# Editing an antibody Fv against a DUF2695 protein

The target is a DUF2695 domain-containing protein from Bacteroidota: MPPKEEKQQRRQLHKERAQKDKMEFLRNLPLAQQTITDLFDNLDSELEFNGCEHDYTLTDRFLALQEIKLTDQMIEWFQDNGGYCDCEILWNIEEKFE

The starting Fv, numbered sequentially along each chain: VH: QVQLVQSGAEVKKPGESVKVSCKASGYTSIFYSMHWVRQAPGQGLEWMGWILLYNGKTQYNEKFKGRVTITADKSTSTAYMELSSLRSEDTAVYYCARLRFRDAYWGQGTTVTVSS VL: DIQMTQSPSSLSASVGDRVTITCKASQNIDRYLAWYQQKPGKAPKLLISSATRLQSGVPSRFSGSGSGTDFTLTISSLQPEDFATYFCQQKYGGPTTFGQGTKVEIK

In silico complex, binder last:
Amino acid sequence: MPPKEEKQQRRQLHKERAQKDKMEFLRNLPLAQQTITDLFDNLDSELEFNGCEHDYTLTDRFLALQEIKLTDQMIEWFQDNGGYCDCEILWNIEEKFE
Amino acid sequence: QVQLVQSGAEVKKPGESVKVSCKASGYTSIFYSMHWVRQAPGQGLEWMGWILLYNGKTQYNEKFKGRVTITADKSTSTAYMELSSLRSEDTAVYYCARLRFRDAYWGQGTTVTVSS
Amino acid sequence: DIQMTQSPSSLSASVGDRVTITCKASQNIDRYLAWYQQKPGKAPKLLISSATRLQSGVPSRFSGSGSGTDFTLTISSLQPEDFATYFCQQKYGGPTTFGQGTKVEIK
Repeated sequence: MPPKEEKQQRRQLHKERAQKDKMEFLRNLPLAQQTITDLFDNLDSELEFNGCEHDYTLTDRFLALQEIKLTDQMIEWFQDNGGYCDCEILWNIEEKFE
Repeated sequence: QVQLVQSGAEVKKPGESVKVSCKASGYTSIFYSMHWVRQAPGQGLEWMGWILLYNGKTQYNEKFKGRVTITADKSTSTAYMELSSLRSEDTAVYYCARLRFRDAYWGQGTTVTVSS
Repeated sequence: DIQMTQSPSSLSASVGDRVTITCKASQNIDRYLAWYQQKPGKAPKLLISSATRLQSGVPSRFSGSGSGTDFTLTISSLQPEDFATYFCQQKYGGPTTFGQGTKVEIK
């Protein structure tokens, strides 16, 4: 059984790595973080009314309200993080902000 | 932290109307929806309807068609639910709730008692 | 509308028992099912989202399983504070609907 000191050190190193990974993720956002969290709120609500067309229709509509164009760079970022449509942006990307 | 605070308990007679308020705090945006759910004594949860704050769009449970009106004031982050033509079977606790895919926040509930 | 049918409507159990509550949807709702716990005089408390995702602060004795139309909430070893009513809710499509509830009582 490993010593208590060794377990505490391993746990601390994992915590420090997780914090560093999250800070790097937040530095490389393609939009202001508040805009992205507002997107999650909007998608959560609008998917109930409209359903998902398995594209970015609701995301594009939301960004237009903010006078932001949906760019290929943003789409690439969504897909890199598991968001291939409005549903998946909500399902797979929001949890990374937790 | 997100908090939903509702208006106080009401005692009504049949045929009257009730309007319950729900003020949200801890939110930084207007892009969320607010649900209204009621629960009669000893019964389950009954969805009444909802509103999107930013555009006022609503949907209602058909059971309450014509009797329920949900509104919001996005400048104060407050939603309202009005139920008209009250009956004794409308006696219930009325909740506002933010029912998200990944989390949920409920108001404390507002008891409405309808007695003749 | 999507109908959610829970079973059983009530059950009696002892501390330490394994409790299983089921929820059946009238159509495929993928994983968009939530489980709530409600105690008398209190608002519902979210236990599980997305059929299986345990909420922060909820004891690990609670678990959810299923997808599509059939879903299960399991309490692996019932504790005194778990005597409550449990509800499922679908968040797949509007309007959102709740199961009728399952009351878990002390035997």

Every structure here, and every gain, loss or lack of change, is computed rather than measured.

## Trial 1

Heavy-chain Asn55→Lys + Phe101→Trp is predicted to be harmless but no improvement, so the starting design remains the reference. In CDR-H2, Lys55 turns a glancing contact with target Glu46 into a salt bridge. In CDR-H3, Trp101 does what phenylalanine does, lying against target Leu90 and Trp91 while its backbone hydrogen-bonds to target Asp44. The contacts do not explain why the added bridge earns nothing.

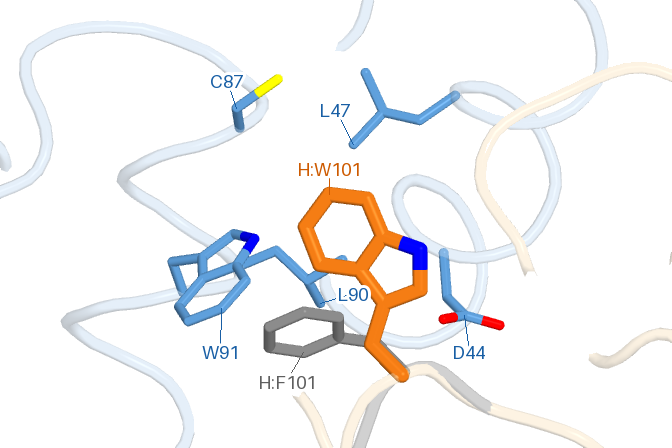
Heavy-chain Phe101→Trp, with the old side chain gray, the new one orange, and target Asp44, Leu47, Cys87, Leu90 and Trp91 blue. Only one of the repeated predictions is pictured each time, with dashes for its possible hydrogen bonds; only those that persist from model to model count as bonds in the text.

## Trial 2

Light-chain Tyr32→Ile + Arg53→Leu comes out level in the prediction and is not kept. Isoleucine in CDR-L1 rests on target Trp91, as tyrosine does. In CDR-L2, leucine gives up the salt bridge to target Glu98 and only grazes target Glu95. Both the tyrosine ring and that bridge look dispensable, unless opposing effects cancel.

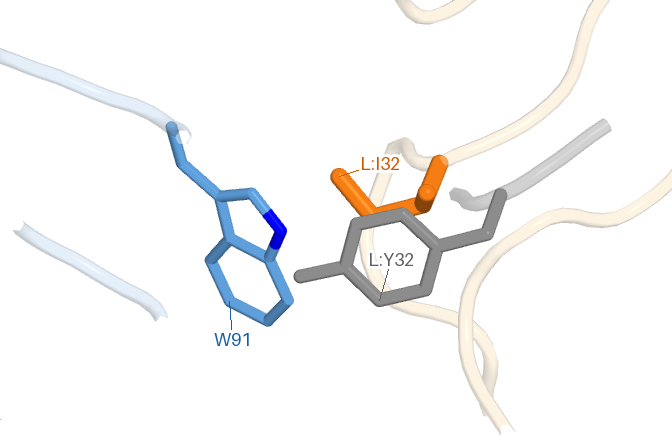
Light-chain Tyr32→Ile beside target Trp91.

## Trial 3

Heavy-chain Arg98→Glu + Phe101→Val is strongly disfavored by the calculation, and the reference stands. The variant cannot be placed reliably, so we must reason from the old contacts. Arg98 in CDR-H3 pairs with target Asp41 and Asp44, which would probably repel a glutamate. Valine also offers much less surface than phenylalanine to target Leu90 and Trp91.

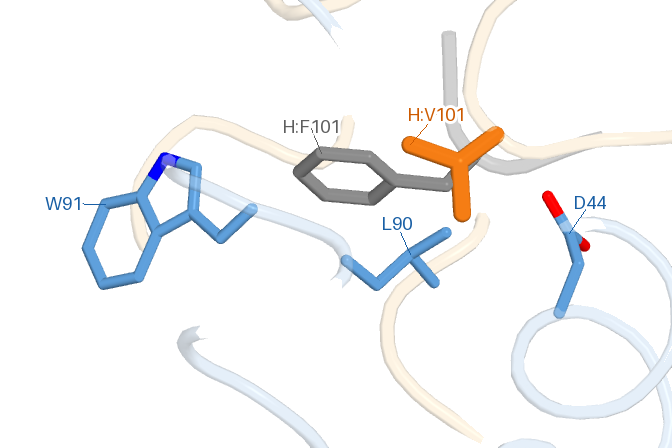
Heavy-chain Phe101→Val with target Asp44, Leu90 and Trp91.

## Trial 4

Heavy-chain Arg102→Leu + light-chain Tyr32→Ile comes out ahead in the prediction and becomes the reference. Leu102 in CDR-H3 loses the salt bridge to target Glu95 but lies along target Glu94, Glu95 and Glu98, plausibly against their aliphatic stems. Ile32 stays on target Trp91. Nearby, light-chain Arg31 gains hydrogen bonds to the target's Trp91 backbone and Asn92, and light-chain Tyr92 settles against that same tryptophan. Ile32 brings no evident gain in trial 2, which points toward Leu102, but neither edit is tested alone.

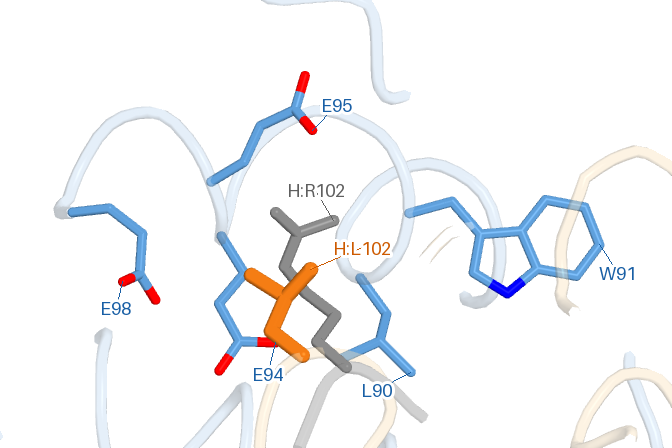
Heavy-chain Arg102→Leu with target Leu90, Trp91, Glu94, Glu95 and Glu98.

## Trial 5

With heavy-chain Trp50→Phe + Lys57→Asn + Arg100→Ala, the Fv is less likely to bind, by the model, and the edits are dropped. In CDR-H2, Phe50 still reaches target Phe49 and trades target Ser45 for Glu48. Asn57 loses the lysine's bridge to target Glu46 and its contact with Phe49. In CDR-H3, alanine cannot replace the arginine's bridges to target Asp41 and Glu94. Removing positive charge from this acidic surface is a likely cause.

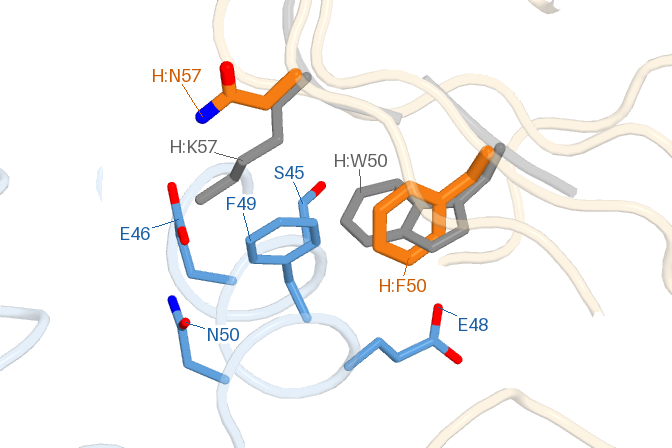
Heavy-chain Trp50→Phe + Lys57→Asn with target Ser45, Glu46, Glu48, Phe49 and Asn50.

## Trial 6

Heavy-chain Thr28→Gly + light-chain Arg31→Leu + light-chain Tyr92→Leu is predicted to be harmful and is set aside. Position 28 in CDR-H1 only brushes target Gln34 either way. Leu31 cannot make the arginine's hydrogen bonds to target Trp91 and Asn92, and Leu92 in CDR-L3 scarcely reaches that tryptophan. The cost probably lies in this looser light-chain hold.

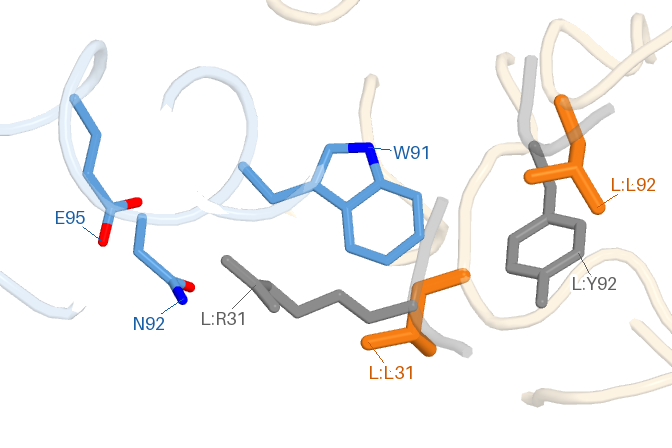
Light-chain Arg31→Leu + Tyr92→Leu with target Trp91, Asn92 and Glu95.

## Trial 7

Heavy-chain Lys57→Tyr + Gln59→Met + Arg100→Asn falls far behind in the prediction, leaving the reference unchanged. Tyr57 and Met59 maintain contact with target Phe49, and Asn100 with target Asp44, but the edited positions no longer bridge to target Glu46, Asp41 and Glu94. Heavy-chain Ser29 also loses its hydrogen bond to target Asp38, and heavy-chain Asp103 now sits near the like-charged target Glu94. Packing apparently cannot substitute for charge pairing here.

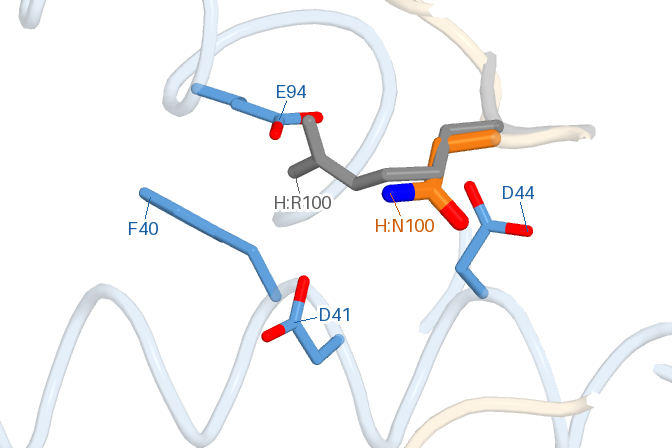
Heavy-chain Arg100→Asn with target Phe40, Asp41, Asp44 and Glu94.

## Trial 8

Heavy-chain Tyr32→Phe + Gln59→Lys + Phe101→Trp is favored by the calculation and carried forward as the reference. Phe32 in CDR-H1 remains marginal to the interface, and Lys59 stays on target Phe49 while adding positive charge near an acidic helix. Trp101 retains the phenylalanine's contacts, extends to target Glu95 and hydrogen-bonds to target Glu94, as an indole can and a phenyl ring cannot. Heavy-chain Arg100 gains a hydrogen bond to the target's Phe40 backbone, while light-chain Arg31 loses its bond to target Asn92. Tryptophan is a tempting explanation, but it shows no benefit in trial 1, so its surroundings or the companion edits may matter.

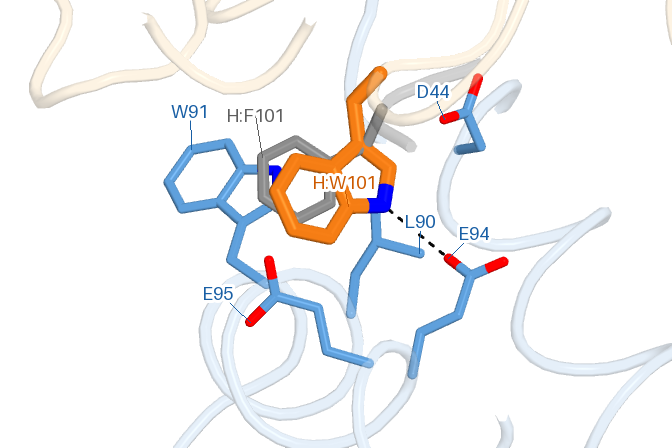
Heavy-chain Phe101→Trp with target Asp44, Leu90, Trp91, Glu94 and Glu95.

## Trial 9

Heavy-chain Trp101→Leu + Leu102→Arg comes out behind in the prediction and is not adopted. Leu101 still covers target Leu90 and Trp91 but loses target Glu94 and Glu95, and light-chain Lys91 loses its hydrogen bond to the target's Asp44 backbone. New bridges, from Arg102 to target Glu98 and heavy-chain Arg100 to target Asp44, do not compensate, nor does extra packing elsewhere. Fit seems to matter more than added charge at this end of CDR-H3.

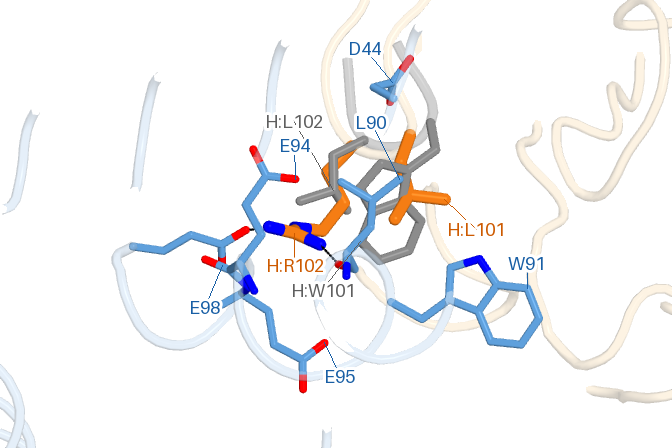
Heavy-chain Trp101→Leu + Leu102→Arg with target Asp44, Leu90, Trp91, Glu94, Glu95 and Glu98.

## Trial 10

Heavy-chain Thr28→Ser + light-chain Tyr92→Phe leaves the prediction about where it is, and the reference holds. Serine skims target Gln34 as threonine does, and heavy-chain Tyr54 picks up a hydrogen bond to target Glu46. Phe92 stays against target Trp91. Beside the leucine of trial 6, this suggests that the ring matters more than its hydroxyl.

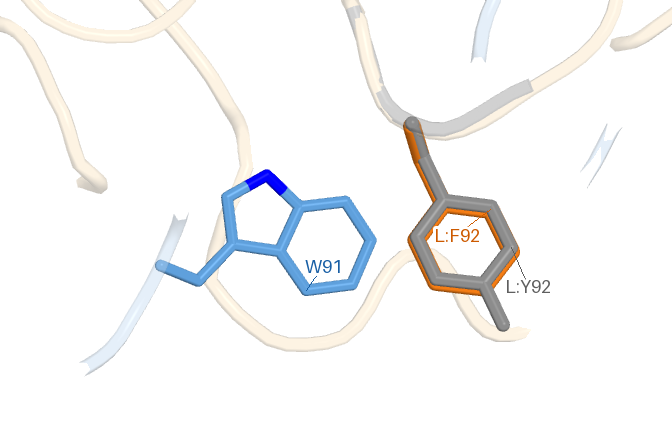
Light-chain Tyr92→Phe beside target Trp91.

## Trial 11

Heavy-chain Arg100→His + light-chain Ser50→Leu + light-chain Gly94→Leu makes the Fv far less likely to bind, by the model, and is discarded. The Fv docks differently, with His100 hydrogen-bonding to target Asp60 and Leu50 moving from the edge of target Glu95 onto Leu65. The arginine's network is gone, as is the backbone hydrogen bond between Gly94 and target Glu48. A short, mostly neutral histidine may fail to anchor the old arrangement, and leucine may fit poorly where CDR-L3 uses glycine.

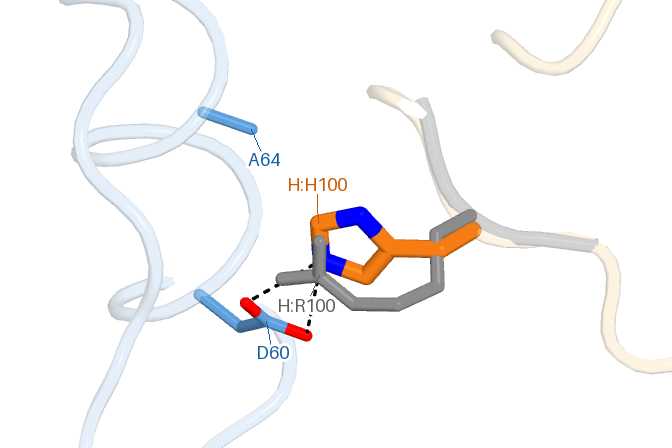
Heavy-chain Arg100→His, with the old binder superposed on the new pose, near target Asp60 and Ala64.

## Trial 12

Heavy-chain Thr28→Gln + light-chain Lys91→Phe + light-chain Tyr92→Gly is predicted to be very harmful and goes no further. Lys91 bridges target Asp44 and Glu48, whereas Phe91 merely grazes target Trp91. Gly92 removes the ring that lies on that tryptophan, and Gln28 loses only a marginal contact. Heavy-chain Trp101 also slips off target Glu95. Polar contacts gained elsewhere apparently cannot offset the losses in CDR-L3.

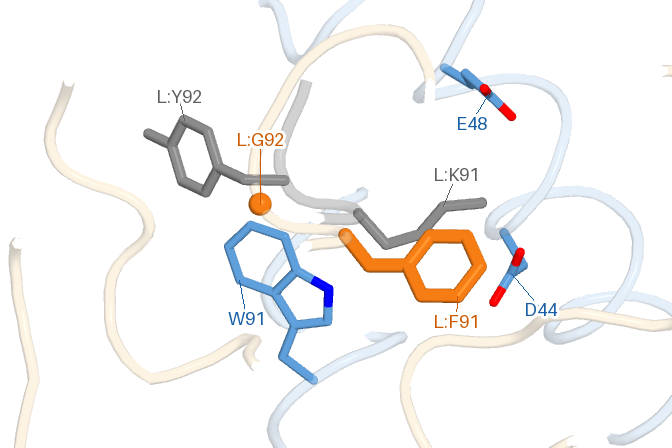
Light-chain Lys91→Phe + Tyr92→Gly with target Asp44, Glu48 and Trp91.

## Trial 13

Heavy-chain Thr28→Phe + heavy-chain Leu52→Ile + light-chain Lys91→Phe is heavily disfavored by the calculation, so the reference stays. No trustworthy complex emerges. In the reference, both heavy-chain positions hardly meet the target, so suspicion falls again on losing the lysine's bridges to target Asp44 and Glu48, although that edit is not isolated.

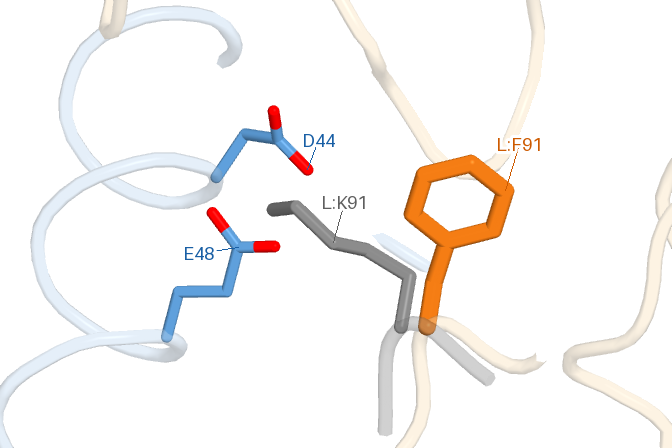
Light-chain Lys91→Phe with target Asp44 and Glu48.

## Trial 14

Heavy-chain Arg100→Ile + heavy-chain Trp101→Phe + light-chain Pro95→Asn lands far behind in the prediction and is not kept. Its placement is too uncertain to read contacts from. Chemically, isoleucine cannot pair with target Asp41 and Glu94, phenylalanine lacks the indole's hydrogen-bond donor, and asparagine replaces a rigid CDR-L3 residue resting on target Phe49. Any of these could contribute.

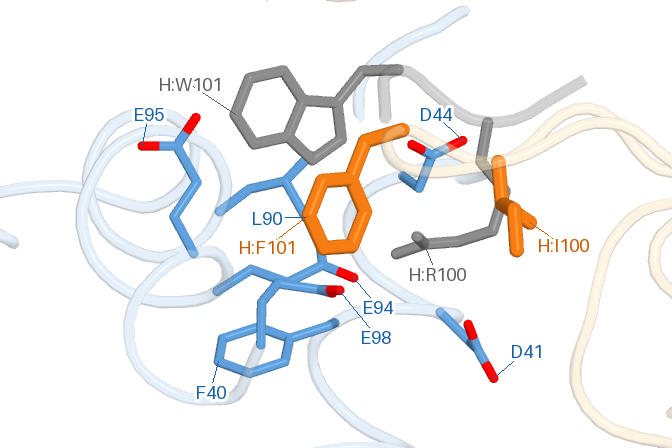
Heavy-chain Trp101→Phe + Arg100→Ile, overlaid on the reference pose, with target Phe40, Asp41, Asp44, Leu90, Glu94 and Glu95.

## Trial 15

With heavy-chain Phe31→Arg + His35→Ser + Lys59→Trp, binding is much less likely, by the model, and the reference is retained. Again there is no dependable docking. In the reference's CDR-H1, Phe31 nestles among target Asp38, Asn42, Phe62 and Gln66, and His35 hydrogen-bonds to target Glu48. Arginine may fill the ring's place poorly, serine may be too short, and tryptophan may crowd target Phe49.

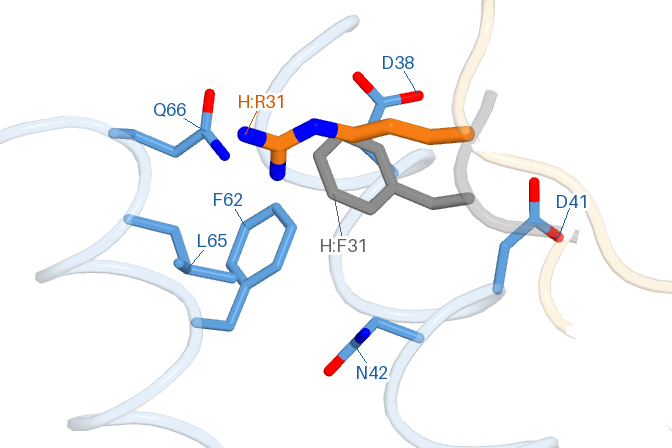
Heavy-chain Phe31→Arg, overlaid on the reference pose, with target Asp38, Asn42, Phe62 and Gln66.

## The resulting design

The best design is that of trial 8, which comes out far ahead of the start, with a confidently predicted interface. It carries heavy-chain Tyr32→Phe + Gln59→Lys + Phe101→Trp + Arg102→Leu and light-chain Tyr32→Ile.

Its sequence: VH: QVQLVQSGAEVKKPGESVKVSCKASGYTSIFFSMHWVRQAPGQGLEWMGWILLYNGKTKYNEKFKGRVTITADKSTSTAYMELSSLRSEDTAVYYCARLRWLDAYWGQGTTVTVSS VL: DIQMTQSPSSLSASVGDRVTITCKASQNIDRILAWYQQKPGKAPKLLISSATRLQSGVPSRFSGSGSGTDFTLTISSLQPEDFATYFCQQKYGGPTTFGQGTKVEIK

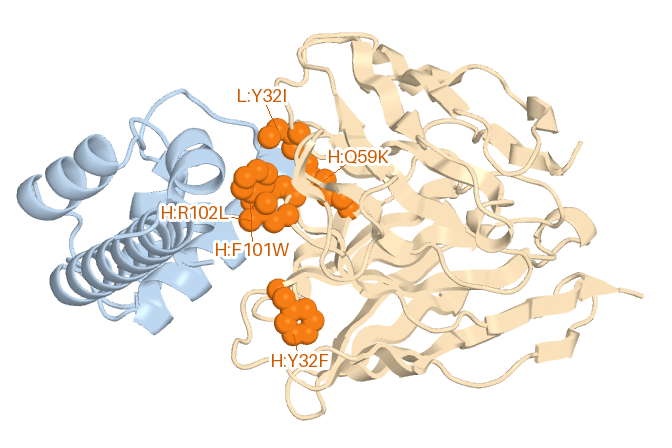
The final complex, with the target pale blue, the binder pale orange and side chains that differ from the start as orange spheres.

## What this target wants

The predictions favor well-placed positive charges: heavy-chain Arg98 at target Asp41, heavy-chain Arg100 between target Asp41 and Glu94, light-chain Lys91 between target Asp44 and Glu48, and perhaps heavy-chain Lys57 at target Glu46. Charge is not rewarded everywhere, since the favored designs have leucine at heavy-chain 102.

They also favor broad packing around target Leu90 and Trp91, from tryptophan at heavy-chain 101 and an aromatic ring at light-chain 92, with light-chain Arg31 bonding to the target backbone. Heavy-chain Phe31 near target Phe62 appears worth keeping too.

Because the edits come in groups, these assignments are inferences. On that evidence, avoid neutralizing or reversing the central positive charges, shrinking the rings around target Trp91, or trading a well-fitted nonpolar side chain for another salt bridge.